A phenylalanine sits midway along a β-strand of the target, a metallophosphoesterase from Bacillales, and it offers a binder both a backbone to pair with and a ring to pack against. The starting design, a 78-residue minibinder, meets that backbone with its third strand and that ring with its helix.

Target sequence: MRIDVGNGLDFIGDIHACYDEFLELLSKLGYQKNDNGLYTHPNGRKIVSLGDVMSRGPESIKCMMFFLEHVKAGLAYMIDSNHGWKIARWLDGRKVQLRHGDENVEIEFMEYEKKYGKQKTETLKKNSKHY

Starting binder sequence: QDDVSFEVKVVIRGHTFRSKKKKQPLYALSVTFYYVPKKKVTKKEEEEFEKLIDEAIKRVIKEAKELKKELKKELRKQ

Here is the predicted structure of the unmutated complex.
Amino acid sequence: MRIDVGNGLDFIGDIHACYDEFLELLSKLGYQKNDNGLYTHPNGRKIVSLGDVMSRGPESIKCMMFFLEHVKAGLAYMIDSNHGWKIARWLDGRKVQLRHGDENVEIEFMEYEKKYGKQKTETLKKNSKHY
Amino acid sequence: QDDVSFEVKVVIRGHTFRSKKKKQPLYALSVTFYYVPKKKVTKKEEEEFEKLIDEAIKRVIKEAKELKKELKKELRKQ
């Protein structure tokens, strides 16, 4: 009931904020971007993150936004991870030390705020905290 | 009829993708569930199907950890 398997699942690991590489892997697996900007599979396959979506690479926000959008659409699922658990608590305002590449997430949010302003950044943080 | 249930076949395929930005490659385990419904699925059959999927997901996670170990080992040889 919590995961609709459809015609199959693609479990993807070690994304670590490497968004462009993640999209290349999805393309190799047969996913296509539709008119709404969502990645769908012609055979109804869905994406499952094994965790480690953010941190270490340069594109944590892009990866998180991908999964927020696709989970909302029923096209993807995320399994909790050590990195995701720490980042979720950090977004919730808890005193958690970001380490092992997690500090790049903080830098990305600072740069996002500089570009798009506080209001959009706080909205993104609230929408991201459950991941 | 009462003998109609889900028959589930699980097929697992591994994929890797090397990244210039990462020492360890990206990887995916593609899992396909085939089921053969003969009739409308009862609530009990849905619960049993969900249990089989949960077990398959646990197996996929275990296999993903083993694949990661093997990839890490190969990188050390280089």

The phenylalanine is the target's Phe11, and the strand pairing runs from target Leu9 to Gly13. Just beyond lie a target loop carrying Asp14 and a helix that presents Glu21, Glu24 and Lys28 to the binder's second strand. Every structure and binding outcome here comes from computation, with nothing measured. Each candidate is made from the best design so far, the current lead, and compared with it.

## Phe17→Tyr

What does a hydroxyl add to the binder's Phe17, which lies on the second strand against target Glu21, Glu24 and Lys28? Predicted binding is essentially unchanged, and the mutation is not kept. The tyrosine hydrogen-bonds to Glu24 and trades Lys28 for target Leu25. The new bond may do little more than replace bonds to water.

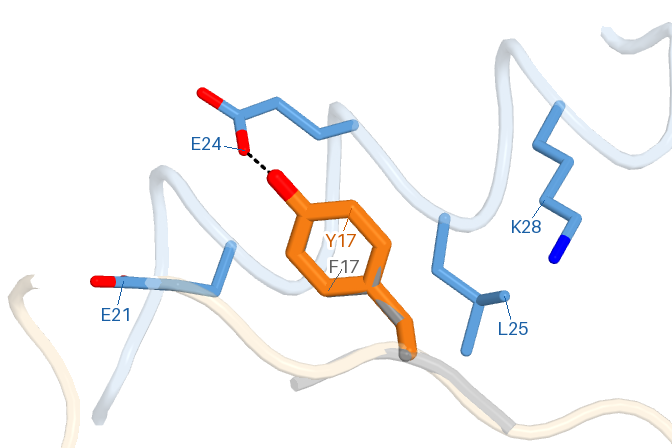
Phe17→Tyr, with the old side chain in gray, the new one in orange, and target Glu21, Glu24, Leu25 and Lys28 in blue. In every panel, a dashed line is a polar contact in that particular model; only those that persist from model to model count as bonds in the text.

## Ala28→Leu

The binder's Ala28, on the pairing strand, rests against target Ile12. How does a larger hydrophobic residue, leucine, fare? Predicted affinity falls, so alanine stays. The binder can no longer be placed reliably on the target, perhaps because the extra bulk holds the paired strands apart.

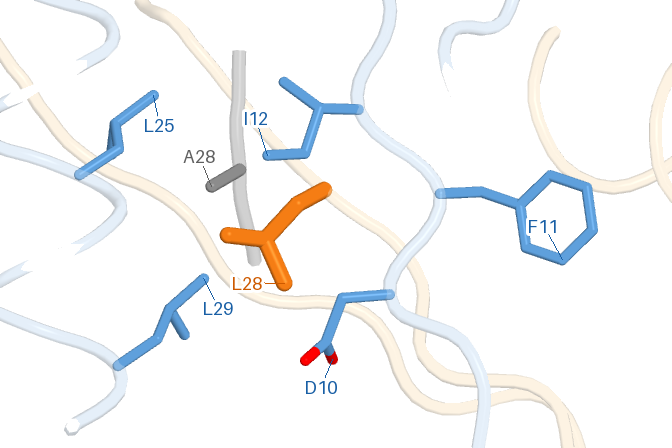
Ala28→Leu beside target Phe11, Ile12, Leu25 and Leu29.

## Leu26→Tyr

What happens when tyrosine replaces the binder's Leu26, a third-strand residue touching target Asp14, Ile15 and Glu21? Predicted binding is reduced. No dependable model of the complex emerges, but a long, rigid ring may fit poorly where the target's loop meets its helix.

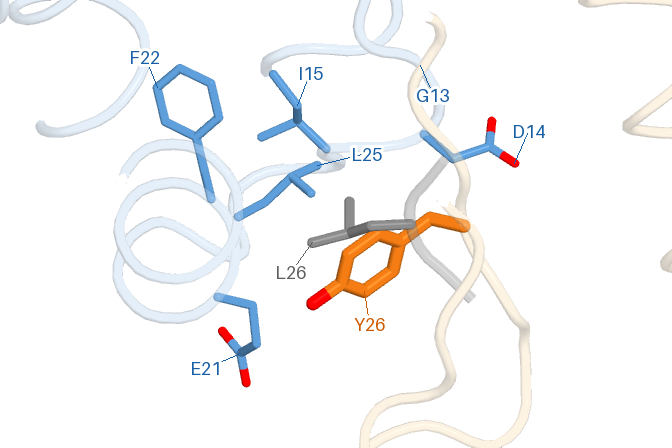
Leu26→Tyr overlaid on the current lead's pose, near target Asp14, Ile15, Glu21 and Leu25.

## Ala28→Phe

Does a flat aromatic ring suit the spot where binder Ala28 meets target Ile12? Predicted affinity is lower with phenylalanine, and the binder's placement becomes uncertain. As with leucine, the likely trouble is size, since the chemistry matches the hydrophobic surroundings.

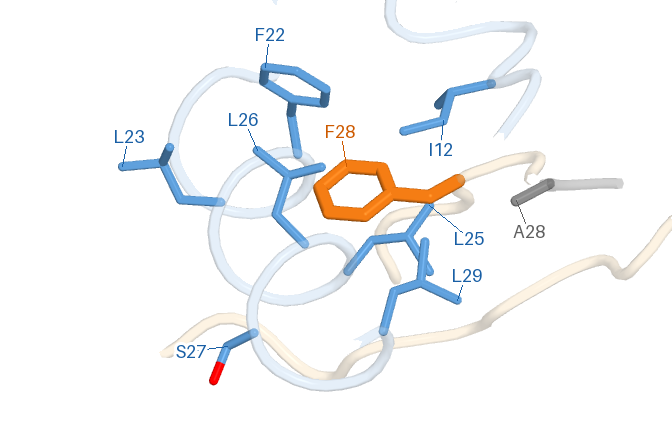
Ala28→Phe overlaid on the current lead's pose, with target Ile12, Phe22, Leu25 and Leu29.

## Ala28→Ile

Isoleucine branches close to the backbone and generally favors strands. What does it do in place of binder Ala28, against target Ile12? Predicted affinity drops, and the complex has no clear arrangement. A preference for strands apparently cannot offset a shortage of room.

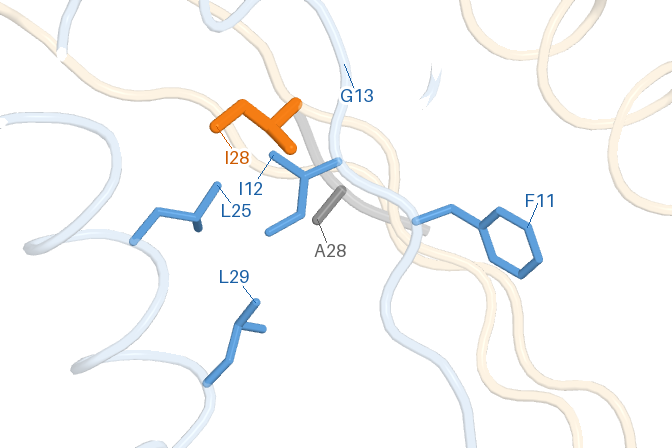
Ala28→Ile overlaid on the current lead's pose, with target Phe11, Ile12, Gly13 and Leu25.

## Thr32→Phe

Farther along the third strand, binder Thr32 hydrogen-bonds to target Arg45. What if phenylalanine takes its place? Predicted affinity holds about level, and the current lead stands. The ring lies against Arg45 instead of bonding to it, while binder Ile57 gains target Ile3 and binder Leu26 loses target Asp14. These exchanges seem to cancel.

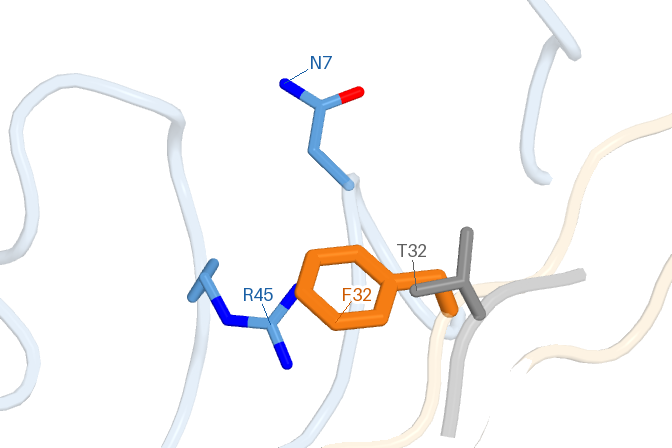
Thr32→Phe near target Asn7 and Arg45, with the earlier binder overlaid on the new pose.

## Lys22→Tyr

How does tyrosine compare with the binder's Lys22, a loop residue leaning on target Cys18? Predicted binding is about the same, so lysine remains. The ring keeps Cys18 and reaches target Gly57 and Pro58, but binder Leu26 and Ala28 slip away from target Asp14 and Ile12, respectively. A gain at the rim may be paid for nearer the center.

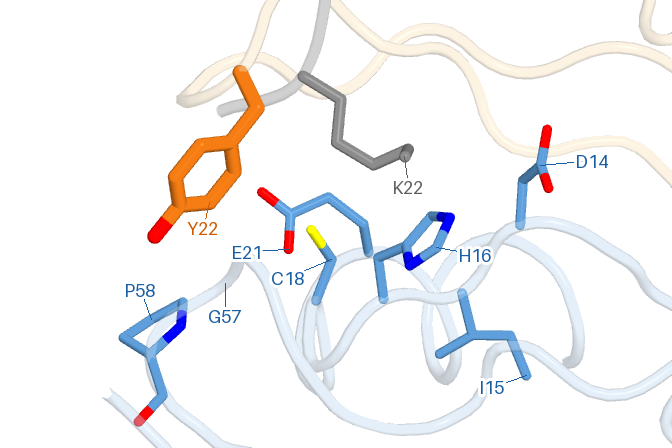
Lys22→Tyr with target Cys18, Gly57 and Pro58.

## Val31→Ala

The binder's Val31, on the third strand, makes backbone hydrogen bonds to target Leu9 and Arg45 and sits against target Phe11. What comes of trimming it to alanine? Predicted affinity rises sharply, and this candidate becomes the current lead.

Alanine keeps all of those contacts. Elsewhere, binder Ile57 gains target Ile3 and Val5, and binder Lys22 gains target Ile15. Binder Ser19 loses its hydrogen bond and packing with target Glu21, and binder Leu26 leaves target Asp14. The smaller side chain plausibly lets the binder's helix settle closer to the target, so the benefit may arise away from the mutation itself.

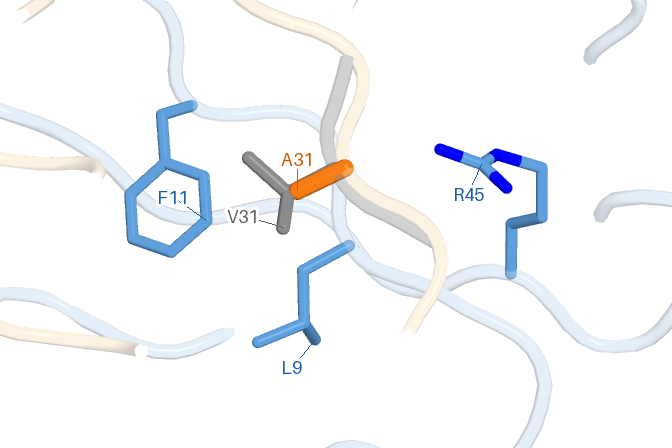
Val31→Ala with target Leu9, Phe11 and Arg45.

## Tyr27→Lys

Binder Tyr27 pairs its backbone with target Gly13 and nestles against Gly13, Asp14 and Leu50. How does lysine do so close to that aspartate? Predicted affinity is far lower, and the binder has no well-defined position. The chance of a salt bridge seems a poor substitute for the ring's broad packing surface.

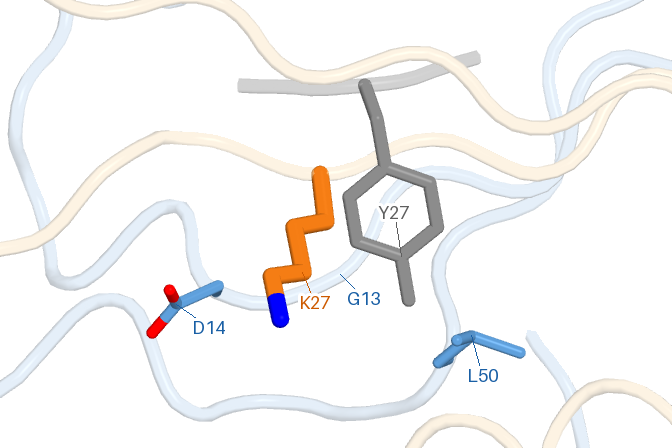
Tyr27→Lys with target Gly13, Asp14 and Leu50.

## Tyr27→Asp

What about a negative charge, aspartate, where binder Tyr27 meets target Gly13, Asp14 and Leu50? Predicted binding is greatly reduced, again without a trustworthy pose. Repulsion from Asp14 could contribute, but since both charges fare badly, loss of the ring is the simpler explanation.

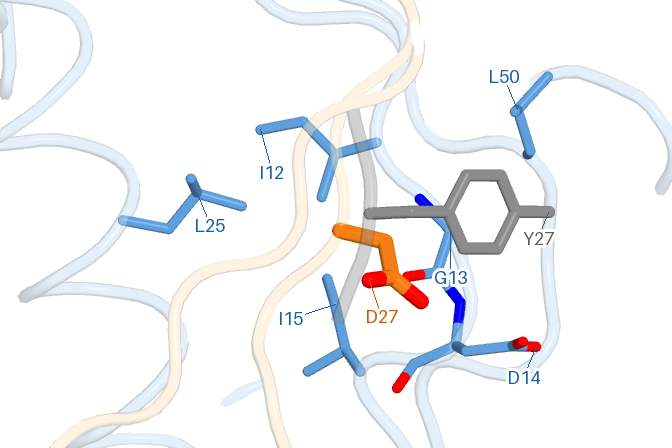
Tyr27→Asp overlaid on the current lead's pose, with target Gly13, Asp14 and Leu50.

## Leu29→Ile

The binder's Leu29 pairs backbone to backbone with target Phe11. Does it matter if its isomer, isoleucine, stands there? Predicted affinity falls steeply. The backbone bond survives, binder Ser19 and Leu26 pick up target Glu21 and Phe22, respectively, and binder Lys22 loses target Ile15. Different branching may nudge the binder, though these small shifts do not explain so large a loss.

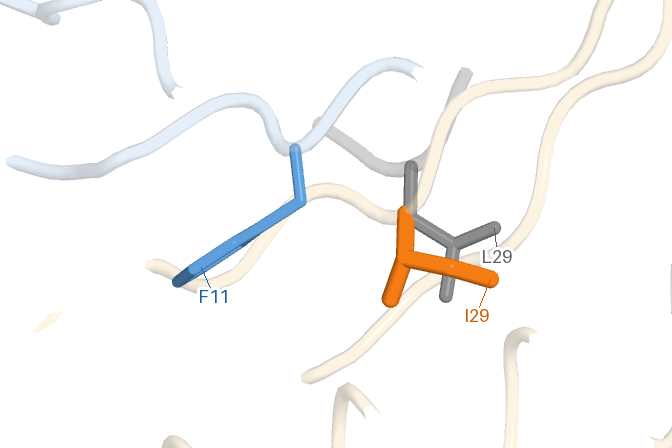
Leu29→Ile beside target Phe11, with the earlier binder overlaid on the new pose.

## Lys68→His

From the binder's helix, Lys68 lies against target Asp14 and forms salt bridges with both Asp14 and Asp52. What changes with histidine? Predicted affinity is much lower. Histidine still touches Asp14 and hydrogen-bonds to it, but the salt bridges are gone. Shorter and mostly neutral, it probably lacks the reach and charge that this acidic patch favors.

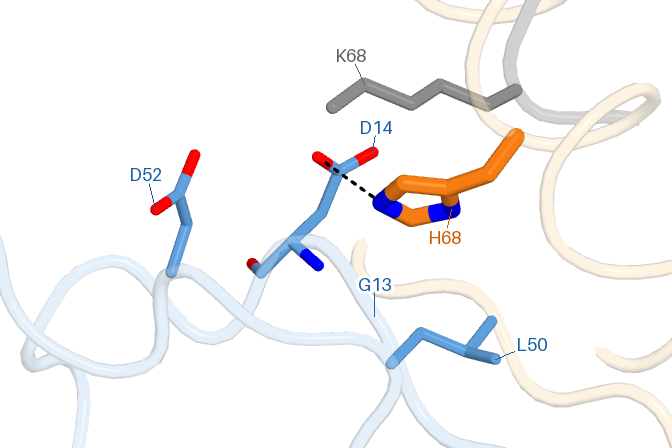
Lys68→His with target Asp14, Leu50 and Asp52.

## Lys58→Asn

Binder Lys58 sits on the helix and has no lasting contact with the target. Does asparagine there make a difference? Predicted binding is improved, and the candidate takes over as the current lead, with Val31→Ala still in place. Asparagine has no regular partner on the target either, so contacts do not explain the gain. An indirect effect of removing a positive charge is one possibility.

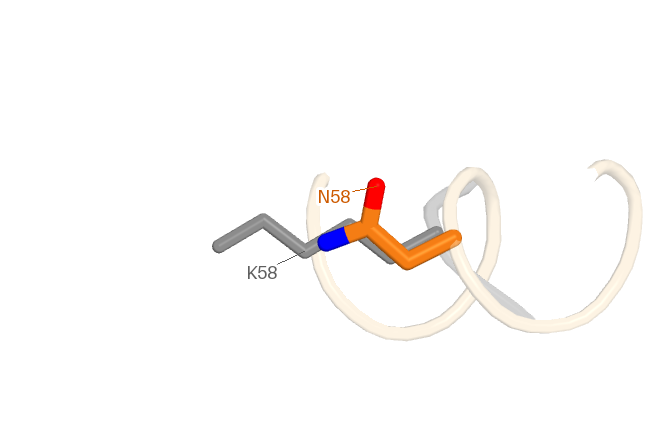
Lys58→Asn, with no target residue near enough to draw.

## Arg59→Gly

Next along the helix, binder Arg59 also lacks a consistent target contact. What follows from changing it to glycine? Predicted affinity falls, and arginine is retained. Glycine forms no stable contact of its own, and its flexibility may loosen the helix that carries several interface residues.

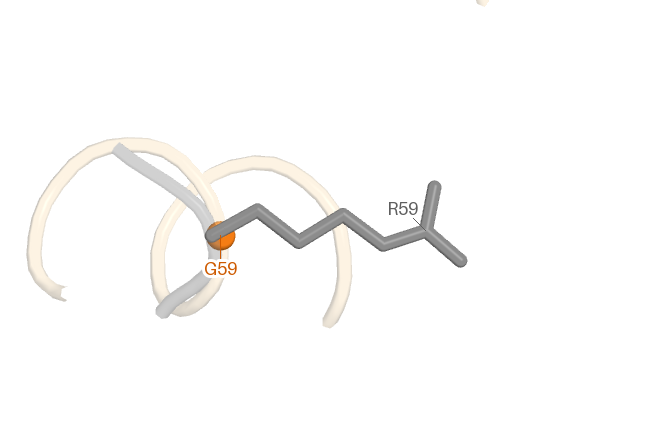
Arg59→Gly, with no target residue within drawing range.

## Lys62→Glu

What does reversing a charge do at binder Lys62, another helix position with no persistent target contact? Glutamate leaves predicted binding about where it was and is not carried forward. It does not engage the target either, which suggests that simply making the helix less positive is not enough.

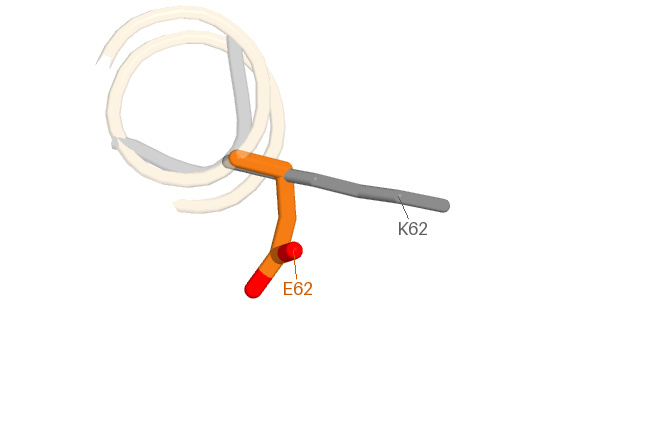
Lys62→Glu, with no target residue close enough to appear.

## Gln24→Arg

In the current lead, the loop residue Gln24 rests on target Asp14 and hydrogen-bonds to both Asp14 and Arg56. How does arginine fit between them? Predicted affinity drops a long way, and the binding geometry becomes uncertain. A neutral amide can partner an acid and a base at once, whereas a longer, positive side chain probably crowds the site and repels Arg56.

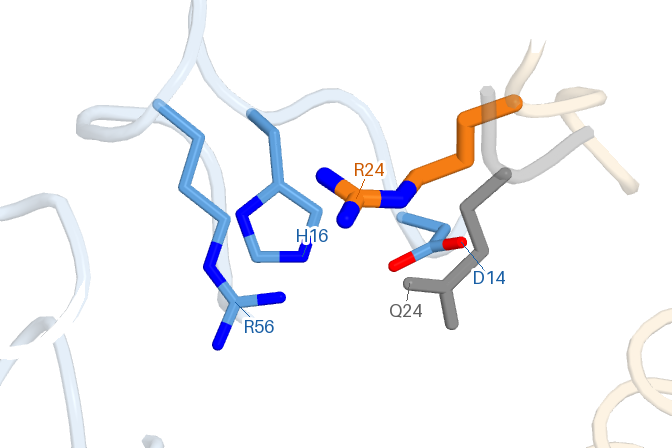
Gln24→Arg with target Asp14, His16 and Arg56.

## Ala28→His

Binder Ala28 now only grazes target Phe11, Ile12, Leu25 and Leu29. What does histidine make of that space? Predicted binding is sharply reduced, with no convincing placement of the binder. Burying a polar ring may add a cost, but histidine shares greater bulk with leucine, phenylalanine and isoleucine. Light contact, it seems, need not mean spare room.

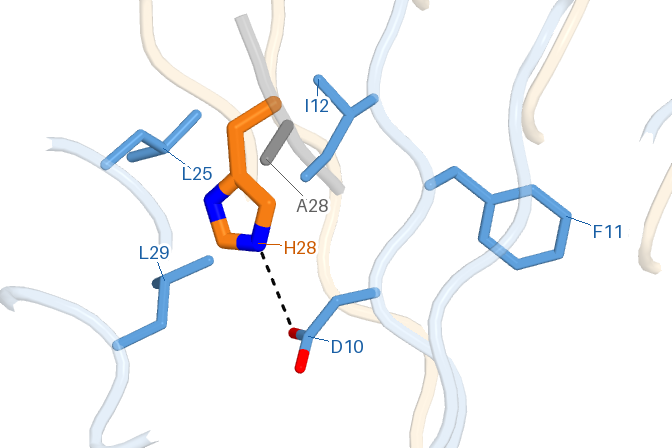
Ala28→His with target Phe11, Ile12, Leu25 and Leu29.

## Val60→Asn

The binder's helix presses Val60 against target Phe11. What is the effect of asparagine, similar in size but polar? Predicted affinity is far lower, and the complex cannot be modelled with confidence. The amide would likely have to shed water against a ring that offers little hydrogen bonding in return.

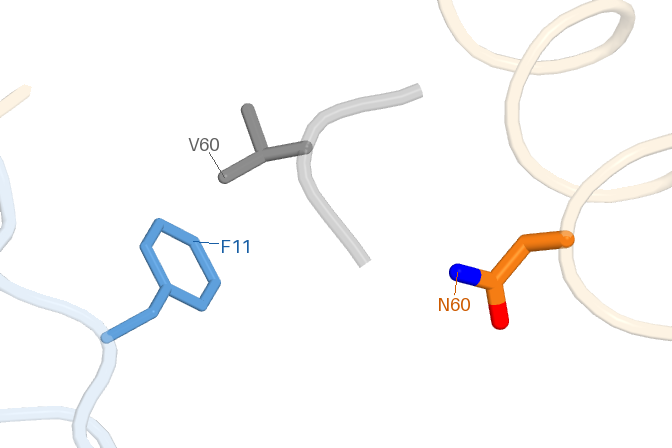
Val60→Asn overlaid on the current lead's pose, beside target Phe11.

## Ser19→His

Ser19, in a binder loop, just brushes target Glu21. What happens with the longer reach of histidine? Predicted affinity falls heavily. Histidine makes no firmer contact with Glu21, while binder Lys22 loses its hydrogen bond to the backbone of target Asp14 and its packing against Ile15 and Cys18. The larger residue may reshape the loop and pull Lys22 away.

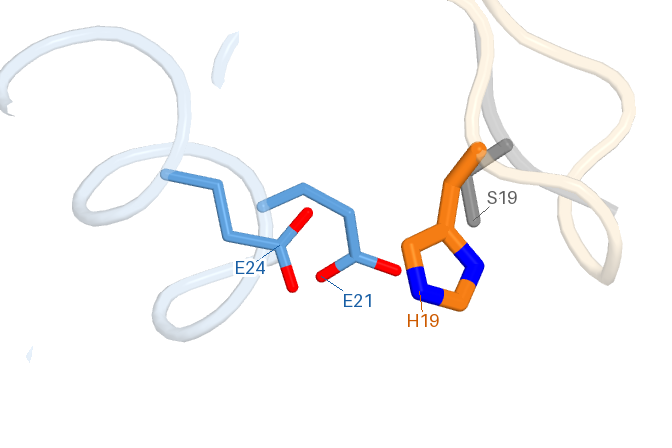
Ser19→His with target Glu21 and Glu24.

## What this target wants

The best design is Val31→Ala + Lys58→Asn, with a confidently modelled interface and much higher predicted affinity than the start.

Final binder sequence: QDDVSFEVKVVIRGHTFRSKKKKQPLYALSATFYYVPKKKVTKKEEEEFEKLIDEAINRVIKEAKELKKELKKELRKQ

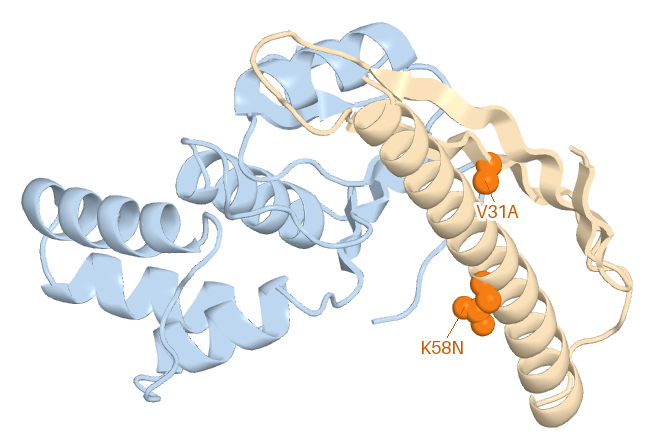
The final complex, with the target in pale blue, the binder in pale orange, and binder Ala31 and Asn58 as orange spheres.

The predictions favor a binder strand whose positions 27, 29 and 31 pair with target Gly13, Phe11 and Leu9. Along it, they prefer leucine to tyrosine at 26, tyrosine to a charged residue at 27, leucine to isoleucine at 29, and little alanine at both 28 and 31. On the binder's helix, hydrophobic Ile57, Val60 and Ile61 cover target Phe11, although only Val60 is tested by mutation.

Around target Asp14, the favored partners are polar: binder Lys68 bridging to target Asp52, neutral Gln24 bridging to target Arg56, and a loop that keeps its small Ser19. Binder positions 17, 22, 32 and 62 each tolerate the substitution tried, and asparagine is preferred at 58 for reasons the contacts leave open. For predicted binding, the things to avoid are extra bulk at 19, 26, 28 and 31, a polar side chain against target Phe11, loss of the positive charge at 68, and glycine at 59 in the helix.